User: The target is an Rrf2 family transcriptional regulator from Burkholderiales.

Target sequence: MRLADYTDYALRVLLYCARCDDRLVTVAEIAEQQGLAKNHVMKIVADLAHAGLLETVRGRSGGVRLMRPAREIRVGDVVRLGETDLRLTECFDERSNACKLSPECRLRGVFARALHAFFGVLDAITLAELAGVATRQTKTPNEPAPA

Starting minibinder: GGEEERKEIDQAFLMIYMALEDILAKSEEEPDSPAKRILKAQARKVMKEMENVDFTEKMVKKFAKKEKKLLKGLALFLEDEEAFMKFMKEVFGQ

Computed backbone of the complex, before any changes:
Amino acid sequence: MRLADYTDYALRVLLYCARCDDRLVTVAEIAEQQGLAKNHVMKIVADLAHAGLLETVRGRSGGVRLMRPAREIRVGDVVRLGETDLRLTECFDERSNACKLSPECRLRGVFARALHAFFGVLDAITLAELAGVATRQTKTPNEPAPA
Amino acid sequence: GGEEERKEIDQAFLMIYMALEDILAKSEEEPDSPAKRILKAQARKVMKEMENVDFTEKMVKKFAKKEKKLLKGLALFLEDEEAFMKFMKEVFGQ
Repeated sequence: MRLADYTDYALRVLLYCARCDDRLVTVAEIAEQQGLAKNHVMKIVADLAHAGLLETVRGRSGGVRLMRPAREIRVGDVVRLGETDLRLTECFDERSNACKLSPECRLRGVFARALHAFFGVLDAITLAELAGVATRQTKTPNEPAPA
Repeated sequence: GGEEERKEIDQAFLMIYMALEDILAKSEEEPDSPAKRILKAQARKVMKEMENVDFTEKMVKKFAKKEKKLLKGLALFLEDEEAFMKFMKEVFGQ
């Protein structure tokens, strides 16, 4: 299985921004550091800003940074943004009355379980964890309350 | 010239592209209409052009002019549809 190039590059852009903390970075810096074409980075940044994952700041000293803390962005959310064709059958559109008893129905059920396991892993991983940003959060059910 | 000028050109491209996306978003808040479809189509056309050219000072100037015209188009679209239609035909020619 191979992720779309867009999804891979979107993750690379986000991980770079996460490692830069709250510093504003430019399209040029991202493109150079990630080995991507500037047109590609421009489009990715624009899409991610529209999705509420990046903030763009206008002006001479402007740039790009994460819109939300890296610890609040799940890897699975980014993958879902880029992988629009992960639906396996029309049956999911009909709220999955998977009542067909053919071998094709059983195979689709196996793939549905595999897809759930795939996102089960990705949804448990934050951008901060993946970027190596120092947030030593324990797996408590409660967030620390802000002051 | 050099690297600092190149970075300014690249940032200008991003800002123009984002401004065009903002035009699309603001137009989407309005009911469907022929004027809305014209504005959206022209903004998308410019964005697609930007996705397929080199980042040069010449191109920044070209797209900055188109951005300004589309921003005026948005303002007219929101306030005076007849003026909008005349403006878009005159400016973008189709």

Every structure and binding outcome here comes from a model's predictions, not from an assay.

What happens if we change the binder's Glu3 to Lys and Phe55 to Asp?

Advisor: Predicted affinity falls sharply, and the starting design stays. Glu3 lies near the target's like-charged Glu32, while Phe55, in a loop, rests against the target's Lys38, Asn39 and Met42. The model cannot place this candidate reliably. Replacing a hydrophobic ring with a small acid probably costs more than relieving the repulsion gains.

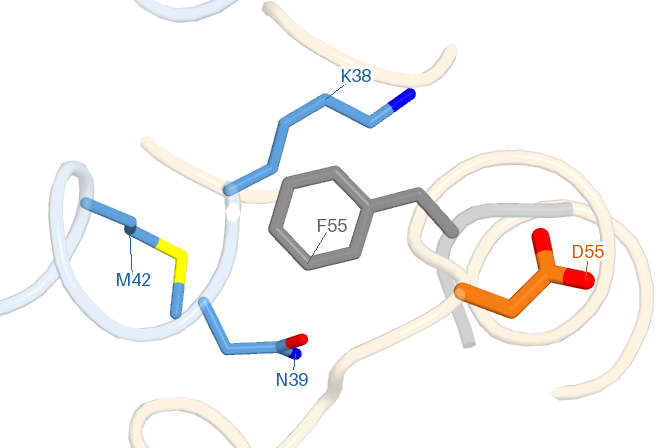
Phe55 to Asp, overlaid on the earlier pose near Lys38, Asn39 and Met42, with the old side chain gray, the new orange and target residues blue. In every panel, a dashed line is a polar contact in that particular model; the text goes by what most predictions agree on, which may be fewer bonds.

User: What about Arg6 to Tyr and Glu21 to Arg?

Advisor: This candidate comes out far ahead in the prediction and becomes the best design so far. Both changes are in the first helix, where position 6 makes no lasting contact either way. Glu21 touches the target's Ala46 but sits near its negative Asp47. Arg21 keeps the Ala46 contact, forms a salt bridge with Asp47 and hydrogen-bonds to His50. Turning repulsion into attraction likely explains the gain.

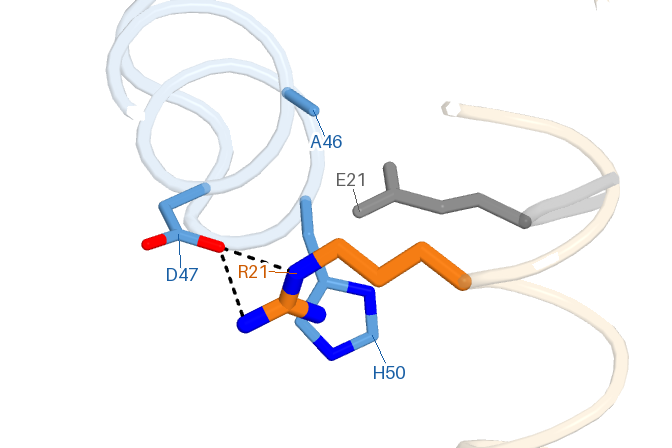
Glu21 to Arg, beside the target's Ala46, Asp47 and His50.

User: And Tyr17 to Phe, Ala25 to Arg and Val53 to Thr?

Advisor: Together they are expected to hurt badly, so they are dropped. Phe17 meets the target's Met42, Lys43 and Ala46 just as Tyr did, and Thr53 keeps the backbone hydrogen bond to its Asn39. Arg25 presses against the target's His50, which Ala only grazes. The binder's Arg21 loses its hydrogen bond to that histidine, while Glu51 gains a salt bridge to the target's Lys43. These shifts don't readily explain so large a loss.

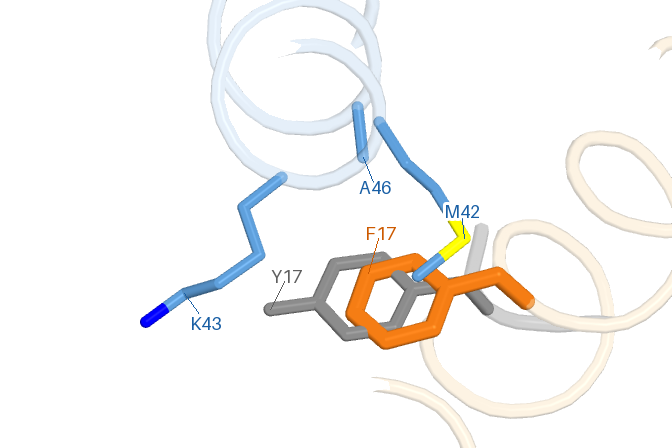
Tyr17 to Phe, with the target's Met42, Lys43 and Ala46.

User: How about Glu51 to Asn with Phe55 to Leu?

Advisor: That version is far less likely to bind, by the model, and is set aside. Glu51, in the second helix, hydrogen-bonds through its backbone to the target's Asn39, which Phe55 also touches. No dependable complex emerges afterward. Leucine is hydrophobic but may not replace the ring's broad face, though either change could be responsible.

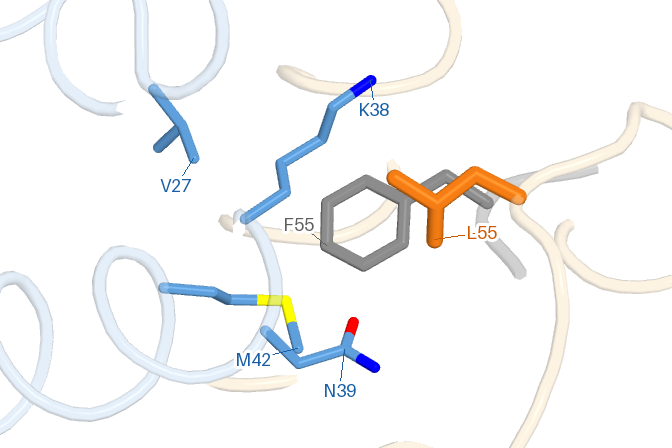
Phe55 to Leu, near the target's Val27, Lys38, Asn39 and Met42.

User: Suppose we change Glu4 to Lys, Asp10 to Ala, Leu14 to Val and Glu51 to Lys?

Advisor: Predicted affinity falls steeply, and none is kept. The new binding arrangement is uncertain. Ala10 cannot make Asp10's salt bridge to the target's Lys38, and Val14 has less reach than the leucine nestled against its Val27, Met42 and Val45. Lys51 could also repel the target's Lys43. Glu4 has no regular partner to lose.

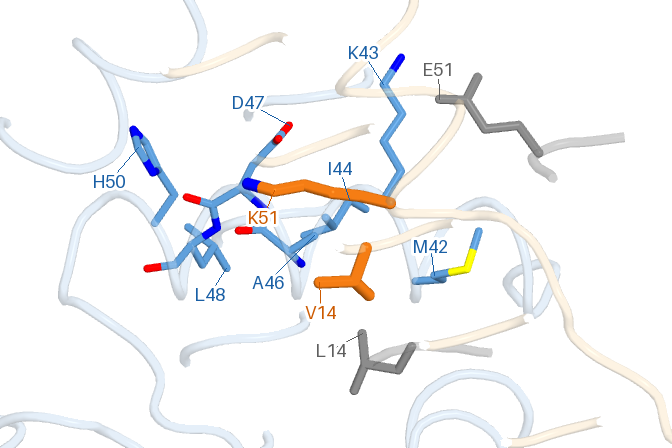
Leu14 to Val and Glu51 to Lys, overlaid on the earlier pose near the target's Met42, Lys43 and Ala46.

User: What do Glu8 to Ser, Phe13 to Gln, Arg21 to Glu and Glu51 to Asp do?

Advisor: They land far behind in the prediction and are discarded. Without a trustworthy pose, only the old contacts offer clues. Glu8 merely brushes the target's Arg60, but Phe13 covers its hydrophobic Met42, a job less suited to polar glutamine. Glu21 presumably restores the repulsion with the target's Asp47, and Asp51 shortens a residue beside its Asn39.

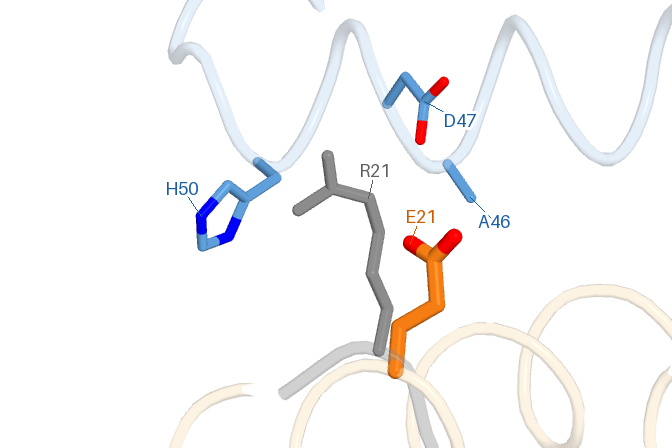
Arg21 to Glu, facing the target's Ala46, Asp47 and His50.

User: What if Gln11 goes to Trp and Arg21 to Asp?

Advisor: The pair is expected to hurt, so the best design so far stands. Gln11 hydrogen-bonds to the backbone of the target's Val57, whereas Trp11 lies across Thr56, Val57, Arg58 and Gly63. The binder's Met15 loses touch with the target's Thr56. Asp21 swaps the salt bridge with the target's Asp47 for repulsion, which may outweigh anything tryptophan adds.

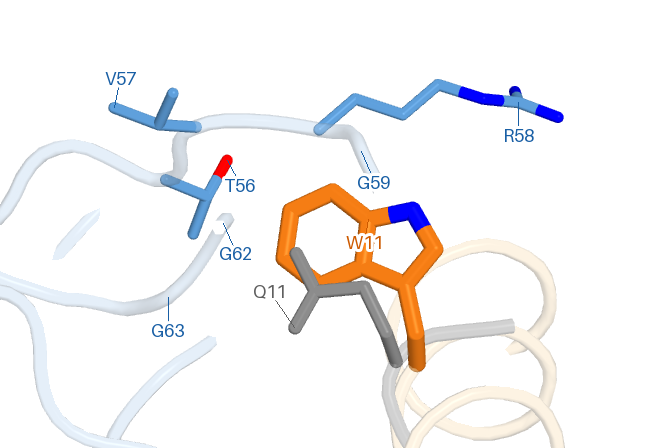
Gln11 to Trp, by the target's Thr56, Val57, Arg58 and Gly63.

User: And Asp10 to Glu, Gln11 to Trp, Arg21 to Glu and Leu76 to Glu?

Advisor: Predicted affinity falls a long way, and the set is dropped. The model finds no convincing placement. An acid at 21 is again suspect, and Asp10's salt bridge and Gln11's hydrogen bond are also at stake. Leu76, in the third helix, has no consistent target contact, so a charge there might instead unsettle the binder's fold.

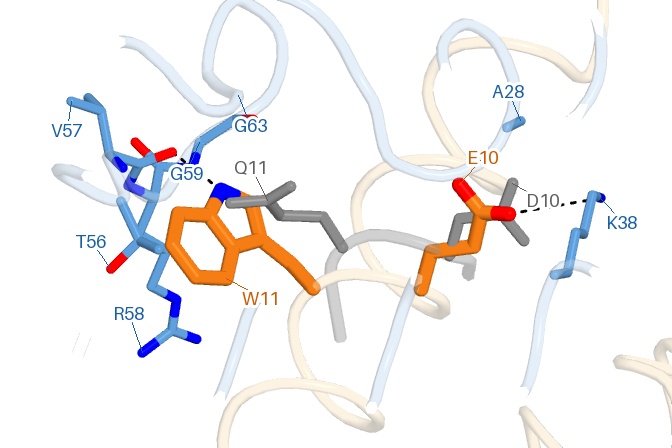
Gln11 to Trp and Asp10 to Glu, near the target's Ala28, Lys38, Val57 and Arg58.

User: How do Lys7 to Arg, Arg21 to Tyr and Val53 to Arg fare?

Advisor: This candidate is more likely to bind, by the model, and becomes the best design so far. Arg7 keeps lysine's contact with the target's Thr26 and adds hydrogen bonds to the backbone of Leu24 and Gly62. Tyr21 still meets the target's Ala46, Asp47 and His50, now hydrogen-bonding to Asp47, so a positive charge appears optional here. Arg53 retains the backbone bond to the target's Asn39, while the binder's Met18 loses contact with Thr56. No single change can claim the gain.

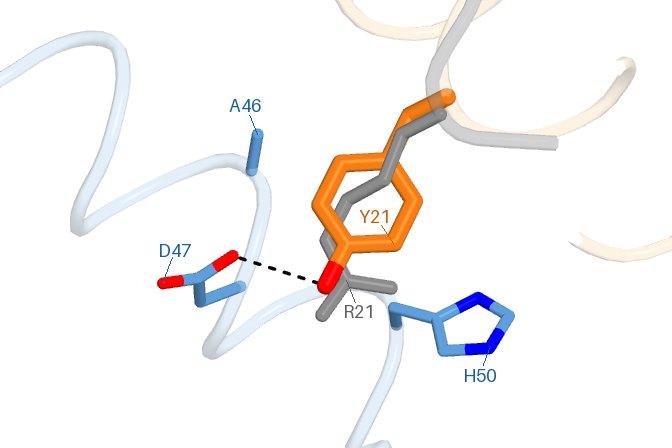
Arg21 to Tyr, alongside the target's Ala46, Asp47 and His50.

User: What about Asp10 to Asn, Met15 to Gln, Tyr21 to Glu and Pro34 to Glu?

Advisor: These are expected to hurt greatly and are not adopted. Asn10 trades the salt bridge with the target's Lys38 for a hydrogen bond to Ala28's backbone, and Glu21 puts negative charge by its Asp47. Both plausibly weaken the electrostatic match. Gln15 preserves the contact with the target's Arg58, and position 34 stays off the interface. The binder's Phe55 also slips away from the target's Asn39.

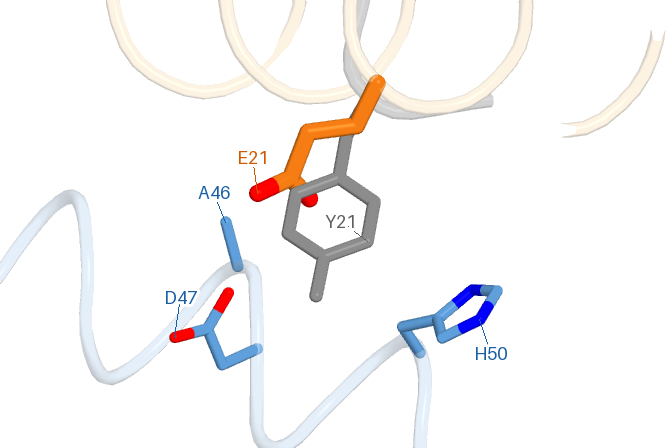
Tyr21 to Glu, next to the target's Ala46, Asp47 and His50.

User: And Tyr21 to Glu, Asp22 to Gly and Gly73 to Ala?

Advisor: The candidate finishes far behind in the prediction, with no reliable pose, and is set aside. Only Tyr21 has steady target contacts to lose, which points again to an acid facing the target's Asp47. Glycine at 22 could also loosen the first helix.

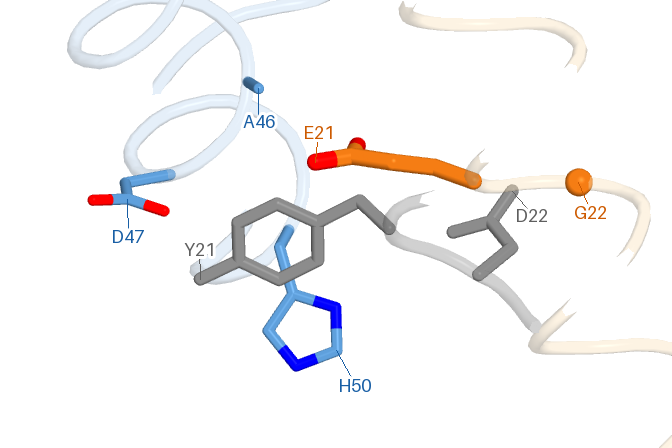
Tyr21 to Glu and Asp22 to Gly, near the target's Ala46, Asp47 and His50.

User: What happens with Glu51 to Met and Asn52 to Leu?

Advisor: Predicted affinity falls heavily, so neither stays. In the best design so far, Glu51 forms a salt bridge with the target's Lys43, and Asn52 skims its Asn39. The new pose is unresolved, but hydrophobic side chains seem a poor match for these polar neighbours.

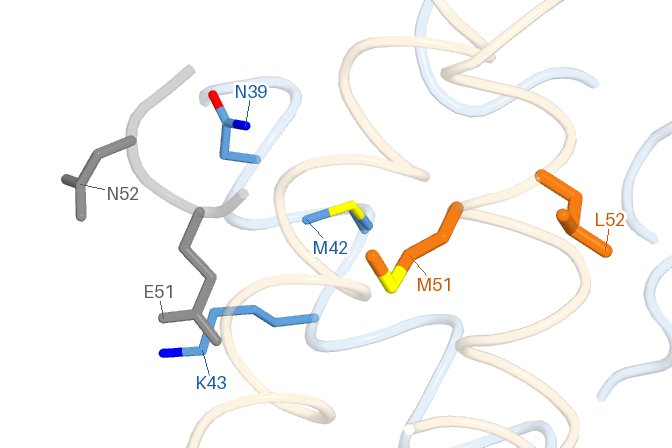
Glu51 to Met and Asn52 to Leu, overlaid on the earlier pose by the target's Asn39, Met42 and Lys43.

User: How about Arg7 to Phe, Ala25 to Leu and Phe55 to Leu?

Advisor: Binding becomes much less likely, by the model, and all are dropped. The pose is again in doubt. Phenylalanine's ring cannot supply Arg7's hydrogen bonds to the target backbone, Leu25 adds bulk near the target's His50, and Leu55 removes the ring from its Met42 patch. Any could contribute.

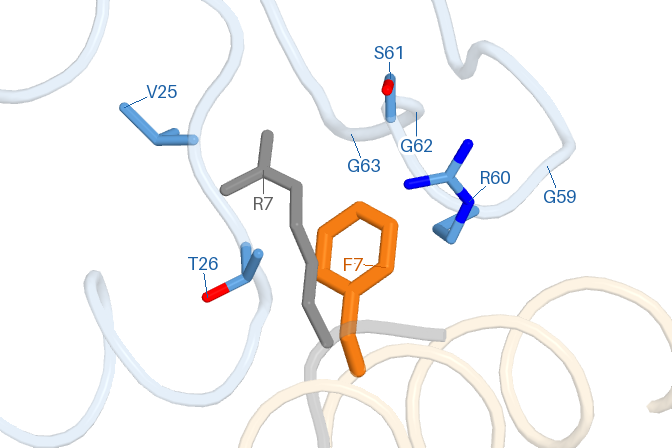
Arg7 to Phe, near the target's Thr26, Arg60 and Gly62.

User: What of Tyr6 to Arg, Arg7 to Lys, Gln11 to Glu and Tyr21 to Arg?

Advisor: Predicted affinity rises, making this the best design so far. Glu11 gives up glutamine's bonds to the target's Val57 and Gly63 backbone, instead lying against Arg58 and bonding to Gly59's backbone. An acid may suit this arginine-rich loop. Lys7 stays by the target's Thr26 but now bonds to Arg60's backbone, Arg21 restores the Asp47 salt bridge, and Arg6 has no steady partner. The binder's Met18 shifts from the target's Ala49 to Thr56, Asp10 settles against Lys38, and Phe55 leaves Val27.

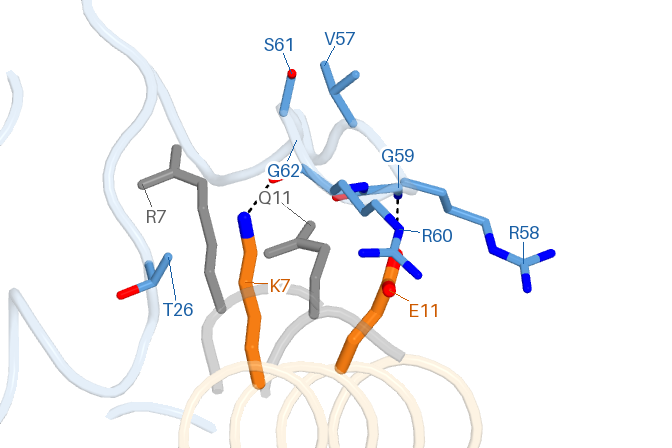
Arg7 to Lys and Gln11 to Glu, with the target's Thr26, Arg58, Gly59 and Arg60.

User: And Glu4 to Asp, Arg6 to Gln, Asp10 to Glu and Ala25 to Val?

Advisor: This comes out behind in the prediction and is not kept. Asp4 loses Glu4's salt bridge to the target's Arg60, perhaps because it is too short. Glu10 keeps the bridge to the target's Lys38 but fits less snugly against it. Gln6 grazes that lysine, and Val25 leans on the target's His50, apparently without making up the loss.

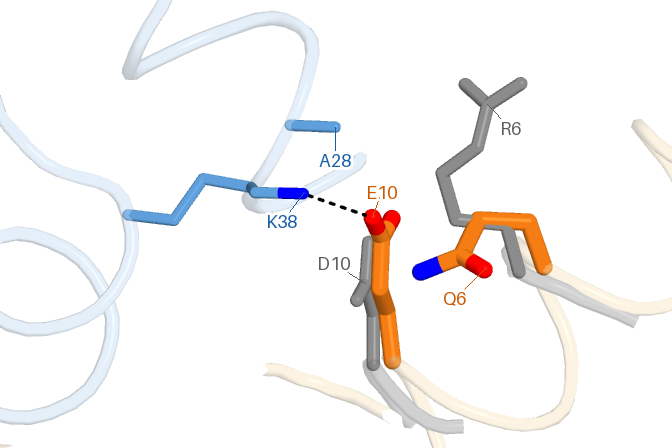
Asp10 to Glu and Arg6 to Gln, near the target's Ala28 and Lys38.

User: Which design is best overall, and what does this target want?

Advisor: The best differs from the start by Gln11 to Glu, Glu21 to Arg and Val53 to Arg. It comes out far ahead of the start in the prediction, with a confidently modelled interface.

Final sequence: GGEEERKEIDEAFLMIYMALRDILAKSEEEPDSPAKRILKAQARKVMKEMENRDFTEKMVKKFAKKEKKLLKGLALFLEDEEAFMKFMKEVFGQ

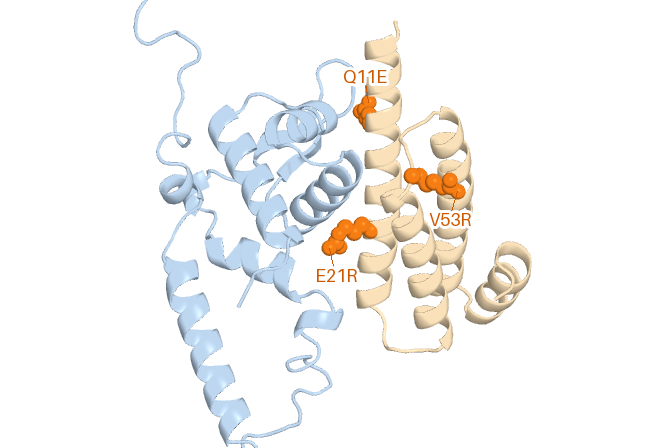
The final complex, with the target pale blue, the binder pale orange and side chains that differ from the start as orange spheres.

The predictions favor a hydrophobic centre, with the binder's Phe13, Leu14, Tyr17, Met18 and Phe55 covering the target surface around Met42, Val45 and Ala46. Around it, they favor binder acids near target bases: Glu4 by Arg60, Asp10 by Lys38, Glu11 (with Met15) by Arg58, and Glu51 by Lys43. Binder positions 50, 51 and 53 hold the target's Asn39 through backbone hydrogen bonds. Position 7 suits Lys or Arg, which can bond to the target backbone, and position 21 suits Arg or Tyr, long hydrogen-bond donors that reach the target's Asp47.

Above all, the predictions argue against an acid at 21. Replacing Phe55, Glu51 or Asp10, or enlarging Ala25, also accompanies lower predicted affinity every time, though always alongside other changes.